Target, an ADF-H domain-containing protein: MALNVKVCEIDPDLKKKLKEFRFRKSHNNAAVIMKIDRAKQLVHLDEILEDINVDQLRESLPDHQPRFVVYSYKLDHDDGRISYPLCFIFITPPDCKPELQMMYAGTKLSLVKEADLTKVFEIRLLEELTEEWLHEKLGKR

Starting antibody Fv: VH: QVQLVQSGAEVKKPGASVKVSCKAFGYTFTKRRIHWVRQAPGQGLEWVGWINPYSGRTNYAQKFQGRVTMTRDTSISTAYMELSRLRSDDTAVYYCARAKNTETPLEIWGQGTMVTVSS VL: DIQMTQSPSSVSASVGDRVTIACRASESIFDDLNWYQQRPGKAPQLLIYAANWLQSGVPSRFSGSGSGTDFTLTINSLQPEDFATYYCQQSRGRRGTFGGGTKLEIK

Predicted complex (target, then binder):
């Protein structure tokens, strides 16, 4: 049987916030947390967090529901350069309700395209979201 | 077994301050926010605010901004709520309650602490 | 803060009845709406979260619906232990504002 994967629409206000976030001039650790409204089949802004390190981001995320996150991370390179890569992180805890998991999985690609990001990562266990893990994914030496 | 145990009843005069404690058992204290909710006699529930025990960050209802301070001591798994410049209409049962996360409902409630403000 | 309006303030009903309680938010809270039951002299207890998800241990006669600004708690086939006060609560934006409550009394 083919999966009936529901693709949620993207809230226009979220589209605006993602664009503003991508072109932000602030150079800090910051996150856009997004969630799905099941009844409206709509992905919308959950919260924007400023000046938030990886541990604080992890603390702000649920351990029993999926989330999408766009995270601006201050990356100190070995050659002394500082950059602020934007990471799209899809969190899919194993204890989520199956319908919710399917809605998020079906919406991921369109949301990644809307955010216009190429650094896309997935986490199944929230404890995996660490600074060490992020450095590995970003290729820091 | 997860539970929250609050300090005992308090009687205060107008203008004083009160500090209510909420000790957590049976889970990792720093992993979940603690909310404070009050209920005046015969009245409904009124949200006061929350504290994130990990970071110490707080969020207060506008009505209480400037009069409430929420703190915690992670070494003894205890949250505190202090309300200053007490008025007679601050007379209420004050509950602490644990949330699962930023959007998780208040799943575990303390037994409540009666605070009476009278002249 | 987002304001929550609950109606009716009181309802009388008999065991076996179907009861519906309404909750309205002053602006969209999407599905970030919780329902609590409070029996006299007791702390509140969670019934429903995320508008329509039943908390563990809550009987299936309880159900929730709604999204955005308008929400409903329904109790099918009312039982004696269901006579209590019910509160909605929004948790949007890291807030926890409650509705005014609905007292469910035995007829």
């Amino acid at each position: 049987m083919a999966l009936n994967v529901k693709v949620c629409e993207i809230d226009p206000d979220l589209k605006k916030k993602l664009k503003e976030f991508r072109f932000r001039k602030s150079h800090n650790n910051a996150a856009v947390i997004m969630k799905i409204d099941r009844a409206k089949q709509l992905v919308h802004l959950d919260e924007i967090l400023e000046d938030i390190n990886v541990d604080q981001l992890r603390e702000s995320l649920p351990d029993h529901q999926p989330r999408f996150v766009v995270y601006s991370y201050k990356l100190d390179h070995d050659d002394g350069r500082i950059s602020y890569p934007l990471c799209f992180i899809f969190i899919t805890p194993p204890d989520c309700k199956p319908e919710l998991q399917m809605m998020y999985a079906g919406t991921k690609l369109s949301l990644v395209k809307e955010a216009d990001l190429t650094k896309v990562f997935e986490i199944r266990l929230l404890e995996e979201l660490t600074e060490e893990w992020l450095h590995e994914k970003l290729g820091k030496r | 077994q997860v539970q929250l145990v609050q300090s005992g009843a308090e009687v205060k005069k107008p203008g004083a301050s009160v500090k209510v404690s909420c000790k957590a058992f049976g889970y990792t204290f720093t992993k979940r926010r603690i909310h404070w909710v009050r209920q005046a006699p015969g009245q409904g529930l009124e949200w006061v605010g929350w504290i994130n025990p990990y970071s110490g960050r707080t969020n207060y209802a506008q009505k209480f901004q400037g009069r409430v301070t929420m703190t915690r001591d992670t070494s003894i798994s205890t949250a505190y709520m202090e309300l200053s410049r007490l008025r007679s209409d601050d007379t209420a049962v004050y509950y602490c309650a644990r949330a699962k996360n930023t959007e998780t409902p208040l799943e575990i409630w303390g037994q409540g602490t009666m605070v009476t403000v009278s002249s | 803060d987002i304001q929550m309006t609950q109606s009716p303030s009181s309802v009388s009903a008999s065991v076996g009845d179907r009861v519906t309680i309404a909750c309205r938010a002053s602006e969209s809270i999407f599905d970030d709406l919780n329902w609590y039951q409070q029996r006299p002299g007791k702390a509140p207890q969670l019934l429903i979260y995320a508008a329509n998800w039943l908390q563990s241990g809550v009987p299936s006669r309880f159900s929730g619906s709604g999204s955005g600004t308008d929400f409903t708690l329904t109790i099918n086939s009312l039982q004696p232990e269901d006579f209590a006060t019910y509160y909605c609560q929004q948790s949007r934006g890291r807030r926890g504002t409650f509705g005014g409550g609905t007292k469910l009394e035995i007829k």

The site spanned target strand residues K35, D37, L42, H44 to E47 and R67, helical residues including R38, E59 and S60, and the loop around P62 to H64. The light chain mainly faced the strands and R38, and the heavy chain mainly faced E59 to H64. Numbering is sequential along each chain.

All structures and binding outcomes were computed, and none was tested experimentally. Each mutant was compared with the parent sequence, the best design up to that point.

## Mutant 1: heavy N52→K, light F30→M

Heavy N52, in CDR-H2, had no stable target contact, while light F30, in CDR-L1, lay against target D37, L42 and H44. The double mutant scored below the parent sequence and was dropped. It could not be placed reliably on the target. Loss of aromatic packing was a plausible cause, but the two mutations were not separated.

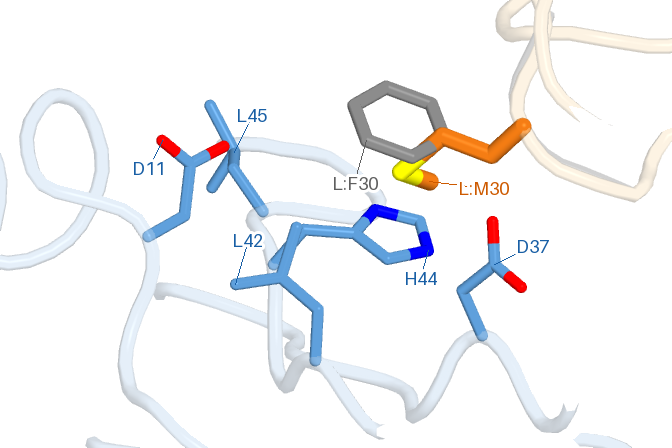
Light F30→M overlaid on the parent pose near target D37, L42 and H44, with the old side chain gray, the new one orange and target residues blue. In every panel, a dashed line is a polar contact in that particular model; only those that persist from model to model count as bonds in the text.

## Mutant 2: heavy N101→S

In CDR-H3, N101 rested on target P62 and H64 and hydrogen-bonded to H64. Serine gave a better predicted binder, which became the parent sequence. S101 only grazed target P62, D63 and H64. Heavy K31 gained a salt bridge to target E127, while heavy K100 lost its packing on H64 and heavy E103 its bridge to K35. The contacts did not clearly explain the gain, although a smaller residue may have let the loop settle differently.

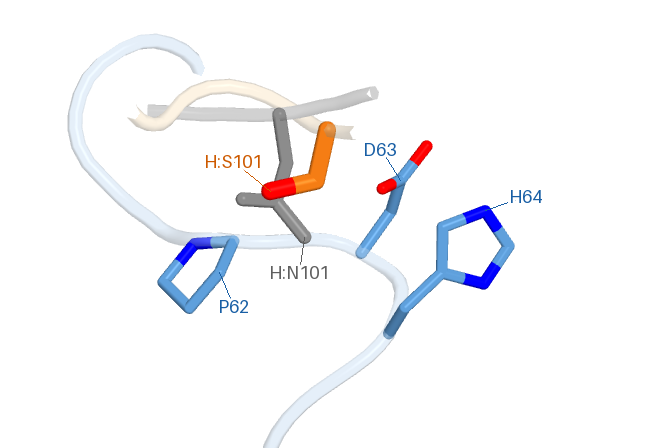
Heavy N101→S beside target P62, D63 and H64, with the old binder overlaid on the new pose.

## Mutant 3: light F30→V

The F30 ring covered target D37 and H44. Valine scored far below the parent sequence and was discarded. No dependable binding geometry emerged, perhaps because a short, branched side chain could not span the surface covered by the ring.

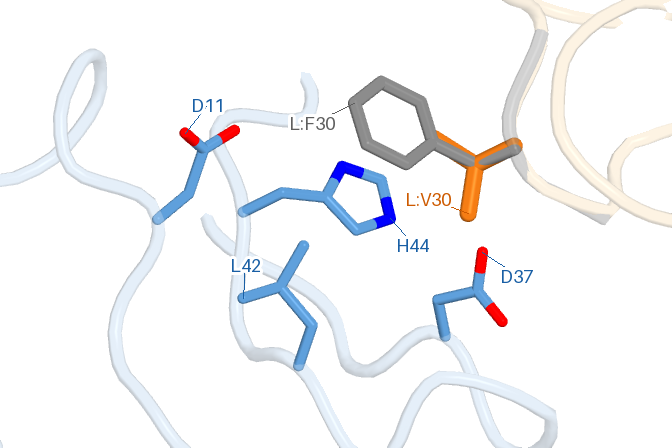
Light F30→V on the parent pose, near target D37, L42 and H44.

## Mutant 4: light W53→Y

W53, in CDR-L2, lay against target R38, K97 and L100. The mutant scored about level with the parent sequence, which was retained. Tyrosine kept the packing with R38 and K97, lost L100 and added a hydrogen bond to R38. Elsewhere, heavy K100 regained target H64, and heavy S101 hydrogen-bonded to target D63. Either aromatic ring appeared to suit these long basic side chains.

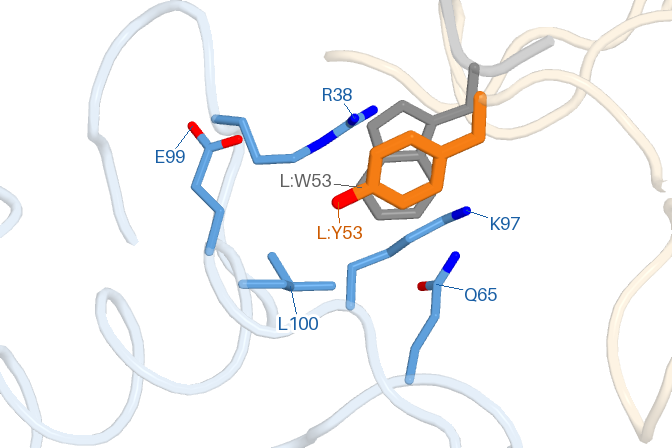
Light W53→Y among target R38, K97 and L100.

## Mutant 5: light D31→P

D31, in CDR-L1, formed salt bridges with target K35 and R38, close to the like charge of target D37. Proline was predicted to destabilize the complex greatly and was rejected. The bound arrangement was uncertain. Removing the charge and constraining the loop backbone could both have contributed.

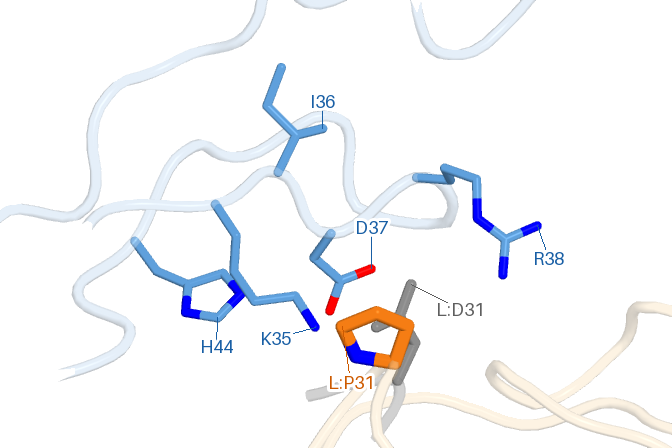
Light D31→P on the parent pose, beside target K35, D37 and R38.

## Mutant 6: light R92→N

R92, in CDR-L3, hydrogen-bonded to the backbone of target L45. The mutant was a much poorer predicted binder, so arginine stayed. No convincing complex was obtained; asparagine was probably too short to reach the same backbone.

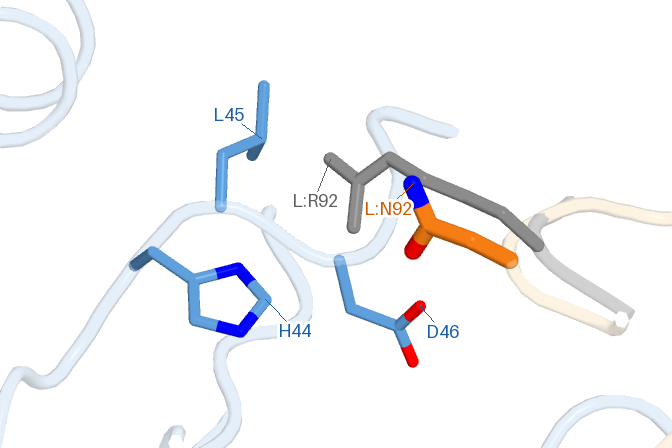
Light R92→N on the parent pose, next to target H44, L45 and D46.

## Mutant 7: heavy R57→K, light R94→K

Heavy R57, in CDR-H2, brushed target Q56, E59 and S60. Light R94, in CDR-L3, formed a salt bridge with target E47 and a hydrogen bond to the S60 backbone. Together the mutations scored far below the parent sequence, and neither was kept. The mutant had no reliable placement despite conserving both charges. Arginine's reach and hydrogen-bonding geometry may therefore have mattered at one or both positions.

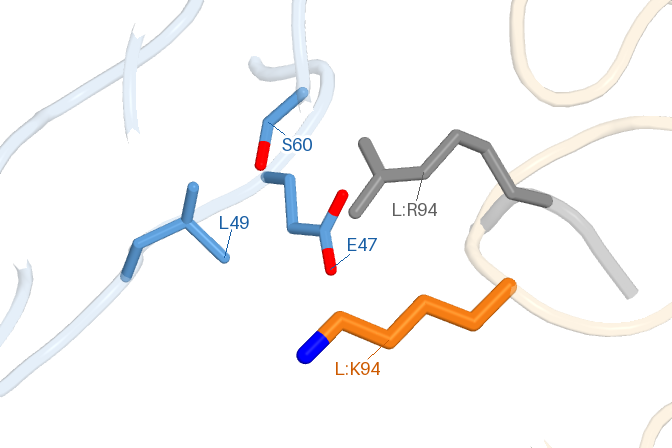
Light R94→K on the parent pose, near target E47, L49 and S60.

## Mutant 8: heavy R32→Y, heavy T102→Y

R32, in CDR-H1, formed a salt bridge with target D63 and a hydrogen bond with H64. T102, in CDR-H3, sat against target L61 and P62. The pair was predicted to destabilize the complex severely and was not carried forward. New contacts could not be assigned with confidence. Lost charge pairing, added bulk against the target loop, or both may have been responsible.

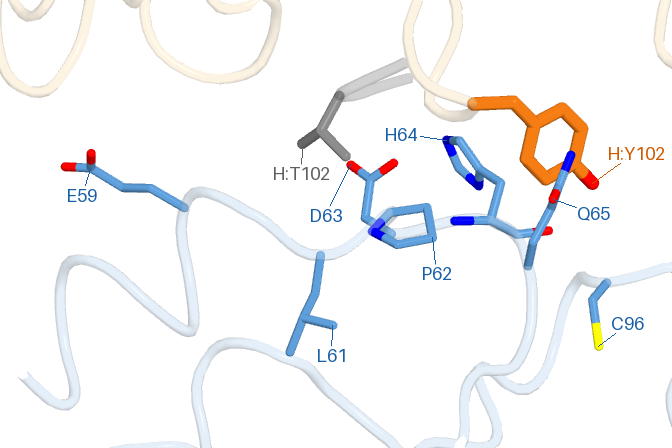
Heavy T102→Y on the parent pose, beside the target loop from L61 to Q65.

## Mutant 9: light D32→Q

D32, in CDR-L1, made a salt bridge to target K35 while lying near the acidic target D46. Glutamine gave a poorer predicted binder, leaving the parent sequence unchanged. Q32 still touched K35, but without charge pairing. The bridge was apparently worth more than any relief of repulsion from D46.

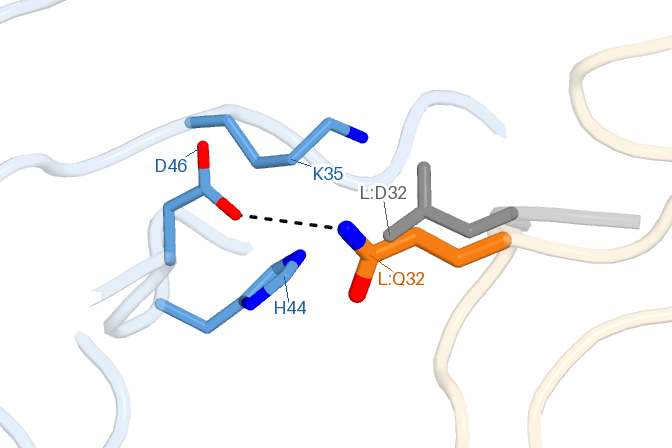
Light D32→Q with target K35, H44 and D46.

## Mutant 10: heavy N52→Q

In the parent sequence, N52 made only glancing contact with target E59. The mutant scored far above that sequence and replaced it. Q52 lay against E59 and hydrogen-bonded to its backbone. One extra methylene probably brought the amide within bonding distance. The earlier lysine here had been paired with a light-chain mutation, so its own effect remained unknown.

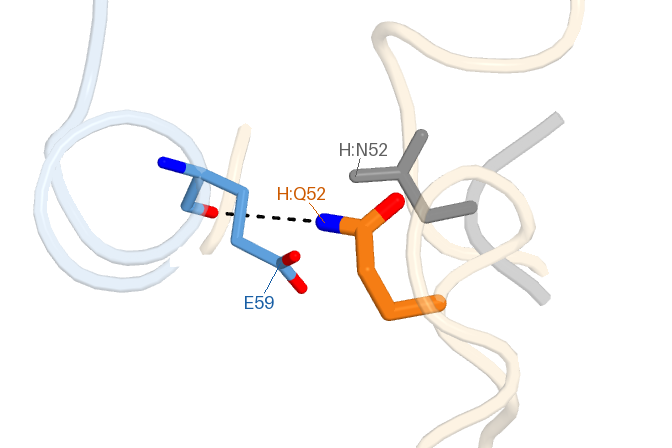
Heavy N52→Q beside target E59.

## Mutant 11: light F30→T

F30 now contacted target D37, L42 and H44. With threonine, the design was a far poorer predicted binder and was set aside. As with methionine and valine, no trustworthy pose was found, which suggested that this strand surface favored a broad, flat ring.

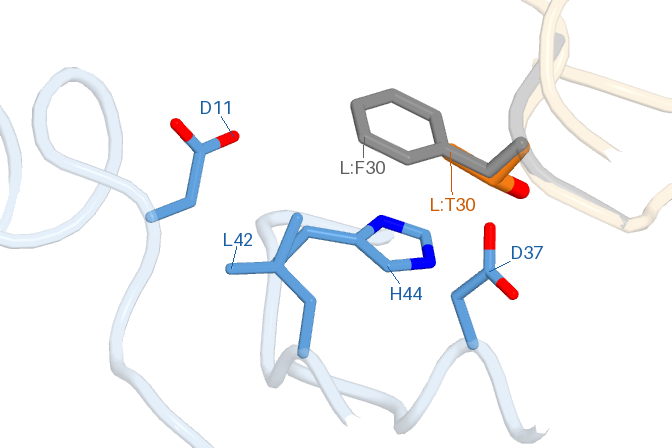
Light F30→T on the parent pose, facing target D37, L42 and H44.

## Mutant 12: heavy K31→H, heavy R57→Y

K31, in CDR-H1, formed a salt bridge with target E127, and R57 formed another with target E59. The mutations were predicted to destabilize the complex strongly, and both were dropped. The binding mode was unresolved. Losing positive charge opposite the glutamates was a likely cause, though the share of each mutation was unknown.

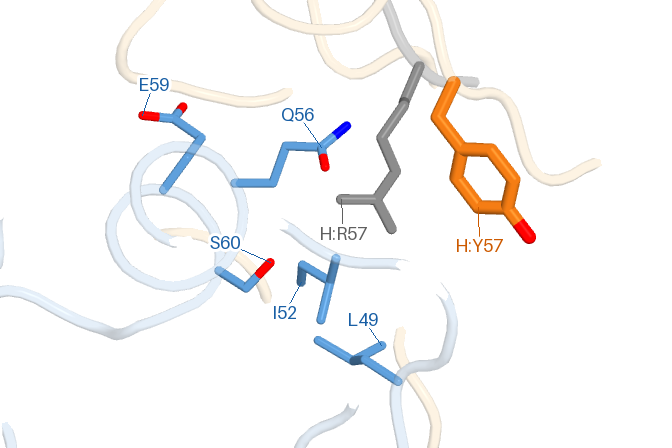
Heavy R57→Y near target Q56, E59 and S60.

## Mutant 13: heavy E103→W, light D31→E

Heavy E103, in CDR-H3, made a salt bridge to target R67 near the like-charged D46. Light D31 bridged to target R38 and pressed against D37. This mutant scored far below the parent sequence and was not retained.

W103 lost the bridge and only skimmed target D46 and E47, and heavy Q52 lost its packing on target E59. Light E31 kept the aspartate's contacts, adding packing on target R38 and hydrogen bonds to the backbone of R38 and A39. These changes pointed toward the tryptophan as the cause, but neither mutation was tested alone.

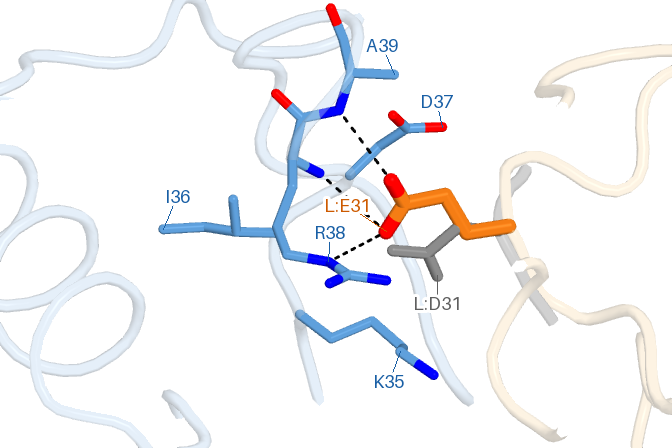
Light D31→E with target D37, R38 and A39.

## Mutant 14: heavy Y54→N, heavy P105→I

Y54, in CDR-H2, rested on target D55, whereas P105, in CDR-H3, had no persistent target contact. The pair was predicted to stabilize the complex, and both entered the parent sequence. N54 hydrogen-bonded to target E59, while I105 still lacked a stable contact. The new bond may have helped, but so may a change in loop flexibility on replacing proline.

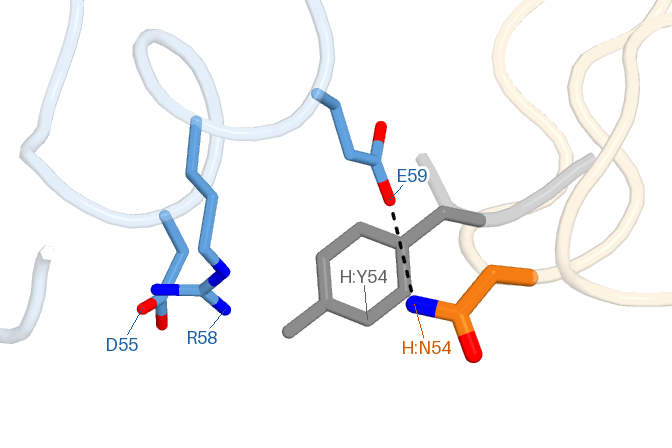
Heavy Y54→N near target D55, R58 and E59.

## Mutant 15: heavy N54→E

N54 formed a hydrogen bond with target E59. Glutamate left predicted binding essentially unchanged, and asparagine was kept. E54 made only marginal contact with E59, suggesting that the hydrogen bond from this position was dispensable.

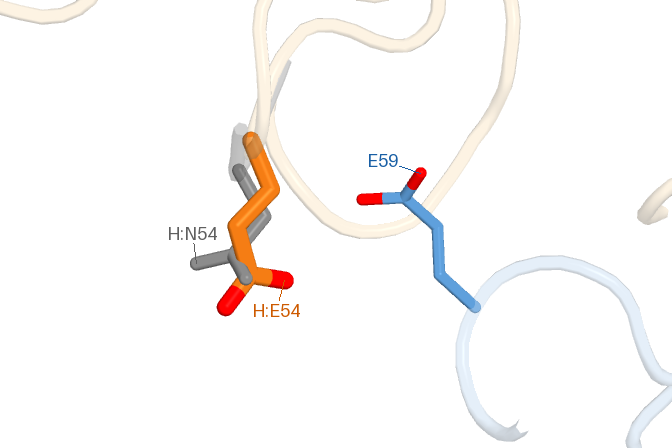
Heavy N54→E beside target E59.

## Final design and target preferences

The best design carried heavy N52→Q, Y54→N, N101→S and P105→I, with an unchanged light chain. It scored far above the starting design, and its interface was predicted with confidence.

Final sequence: VH: QVQLVQSGAEVKKPGASVKVSCKAFGYTFTKRRIHWVRQAPGQGLEWVGWIQPNSGRTNYAQKFQGRVTMTRDTSISTAYMELSRLRSDDTAVYYCARAKSTETILEIWGQGTMVTVSS VL: DIQMTQSPSSVSASVGDRVTIACRASESIFDDLNWYQQRPGKAPQLLIYAANWLQSGVPSRFSGSGSGTDFTLTINSLQPEDFATYYCQQSRGRRGTFGGGTKLEIK

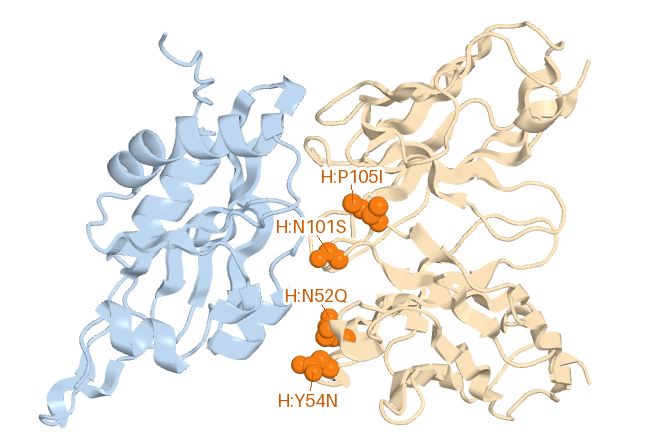
The final complex, with the target pale blue, the binder pale orange and side chains that differ from the start shown as orange spheres.

On the heavy chain, the predictions favored polar side chains around target E59. Q52 had the clearest support and was joined there by R33, N54, S55 and R57, although position 54 also accepted glutamate. Small residues, S101 and T102, suited the adjacent target loop. Heavy K31 and R32 supplied positive charge opposite target E127 and D63, and heavy E103 supplied negative charge opposite target K35 and R67.

On the light chain, the predictions favored phenylalanine at 30 over the target strands, tryptophan or tyrosine at 53 against target R38 and K97, and acidic residues at 31 and 32 facing target R38 and K35. Arginines at 92 and 94 reached the target L45 backbone and E47. The changes to avoid were small residues at light 30, proline at light 31, neutralizing light D32 and shortening light R92. On the less direct evidence of double mutants, the predictions also disfavored exchanging interface arginines for lysine and replacing salt-bridging residues with aromatic ones.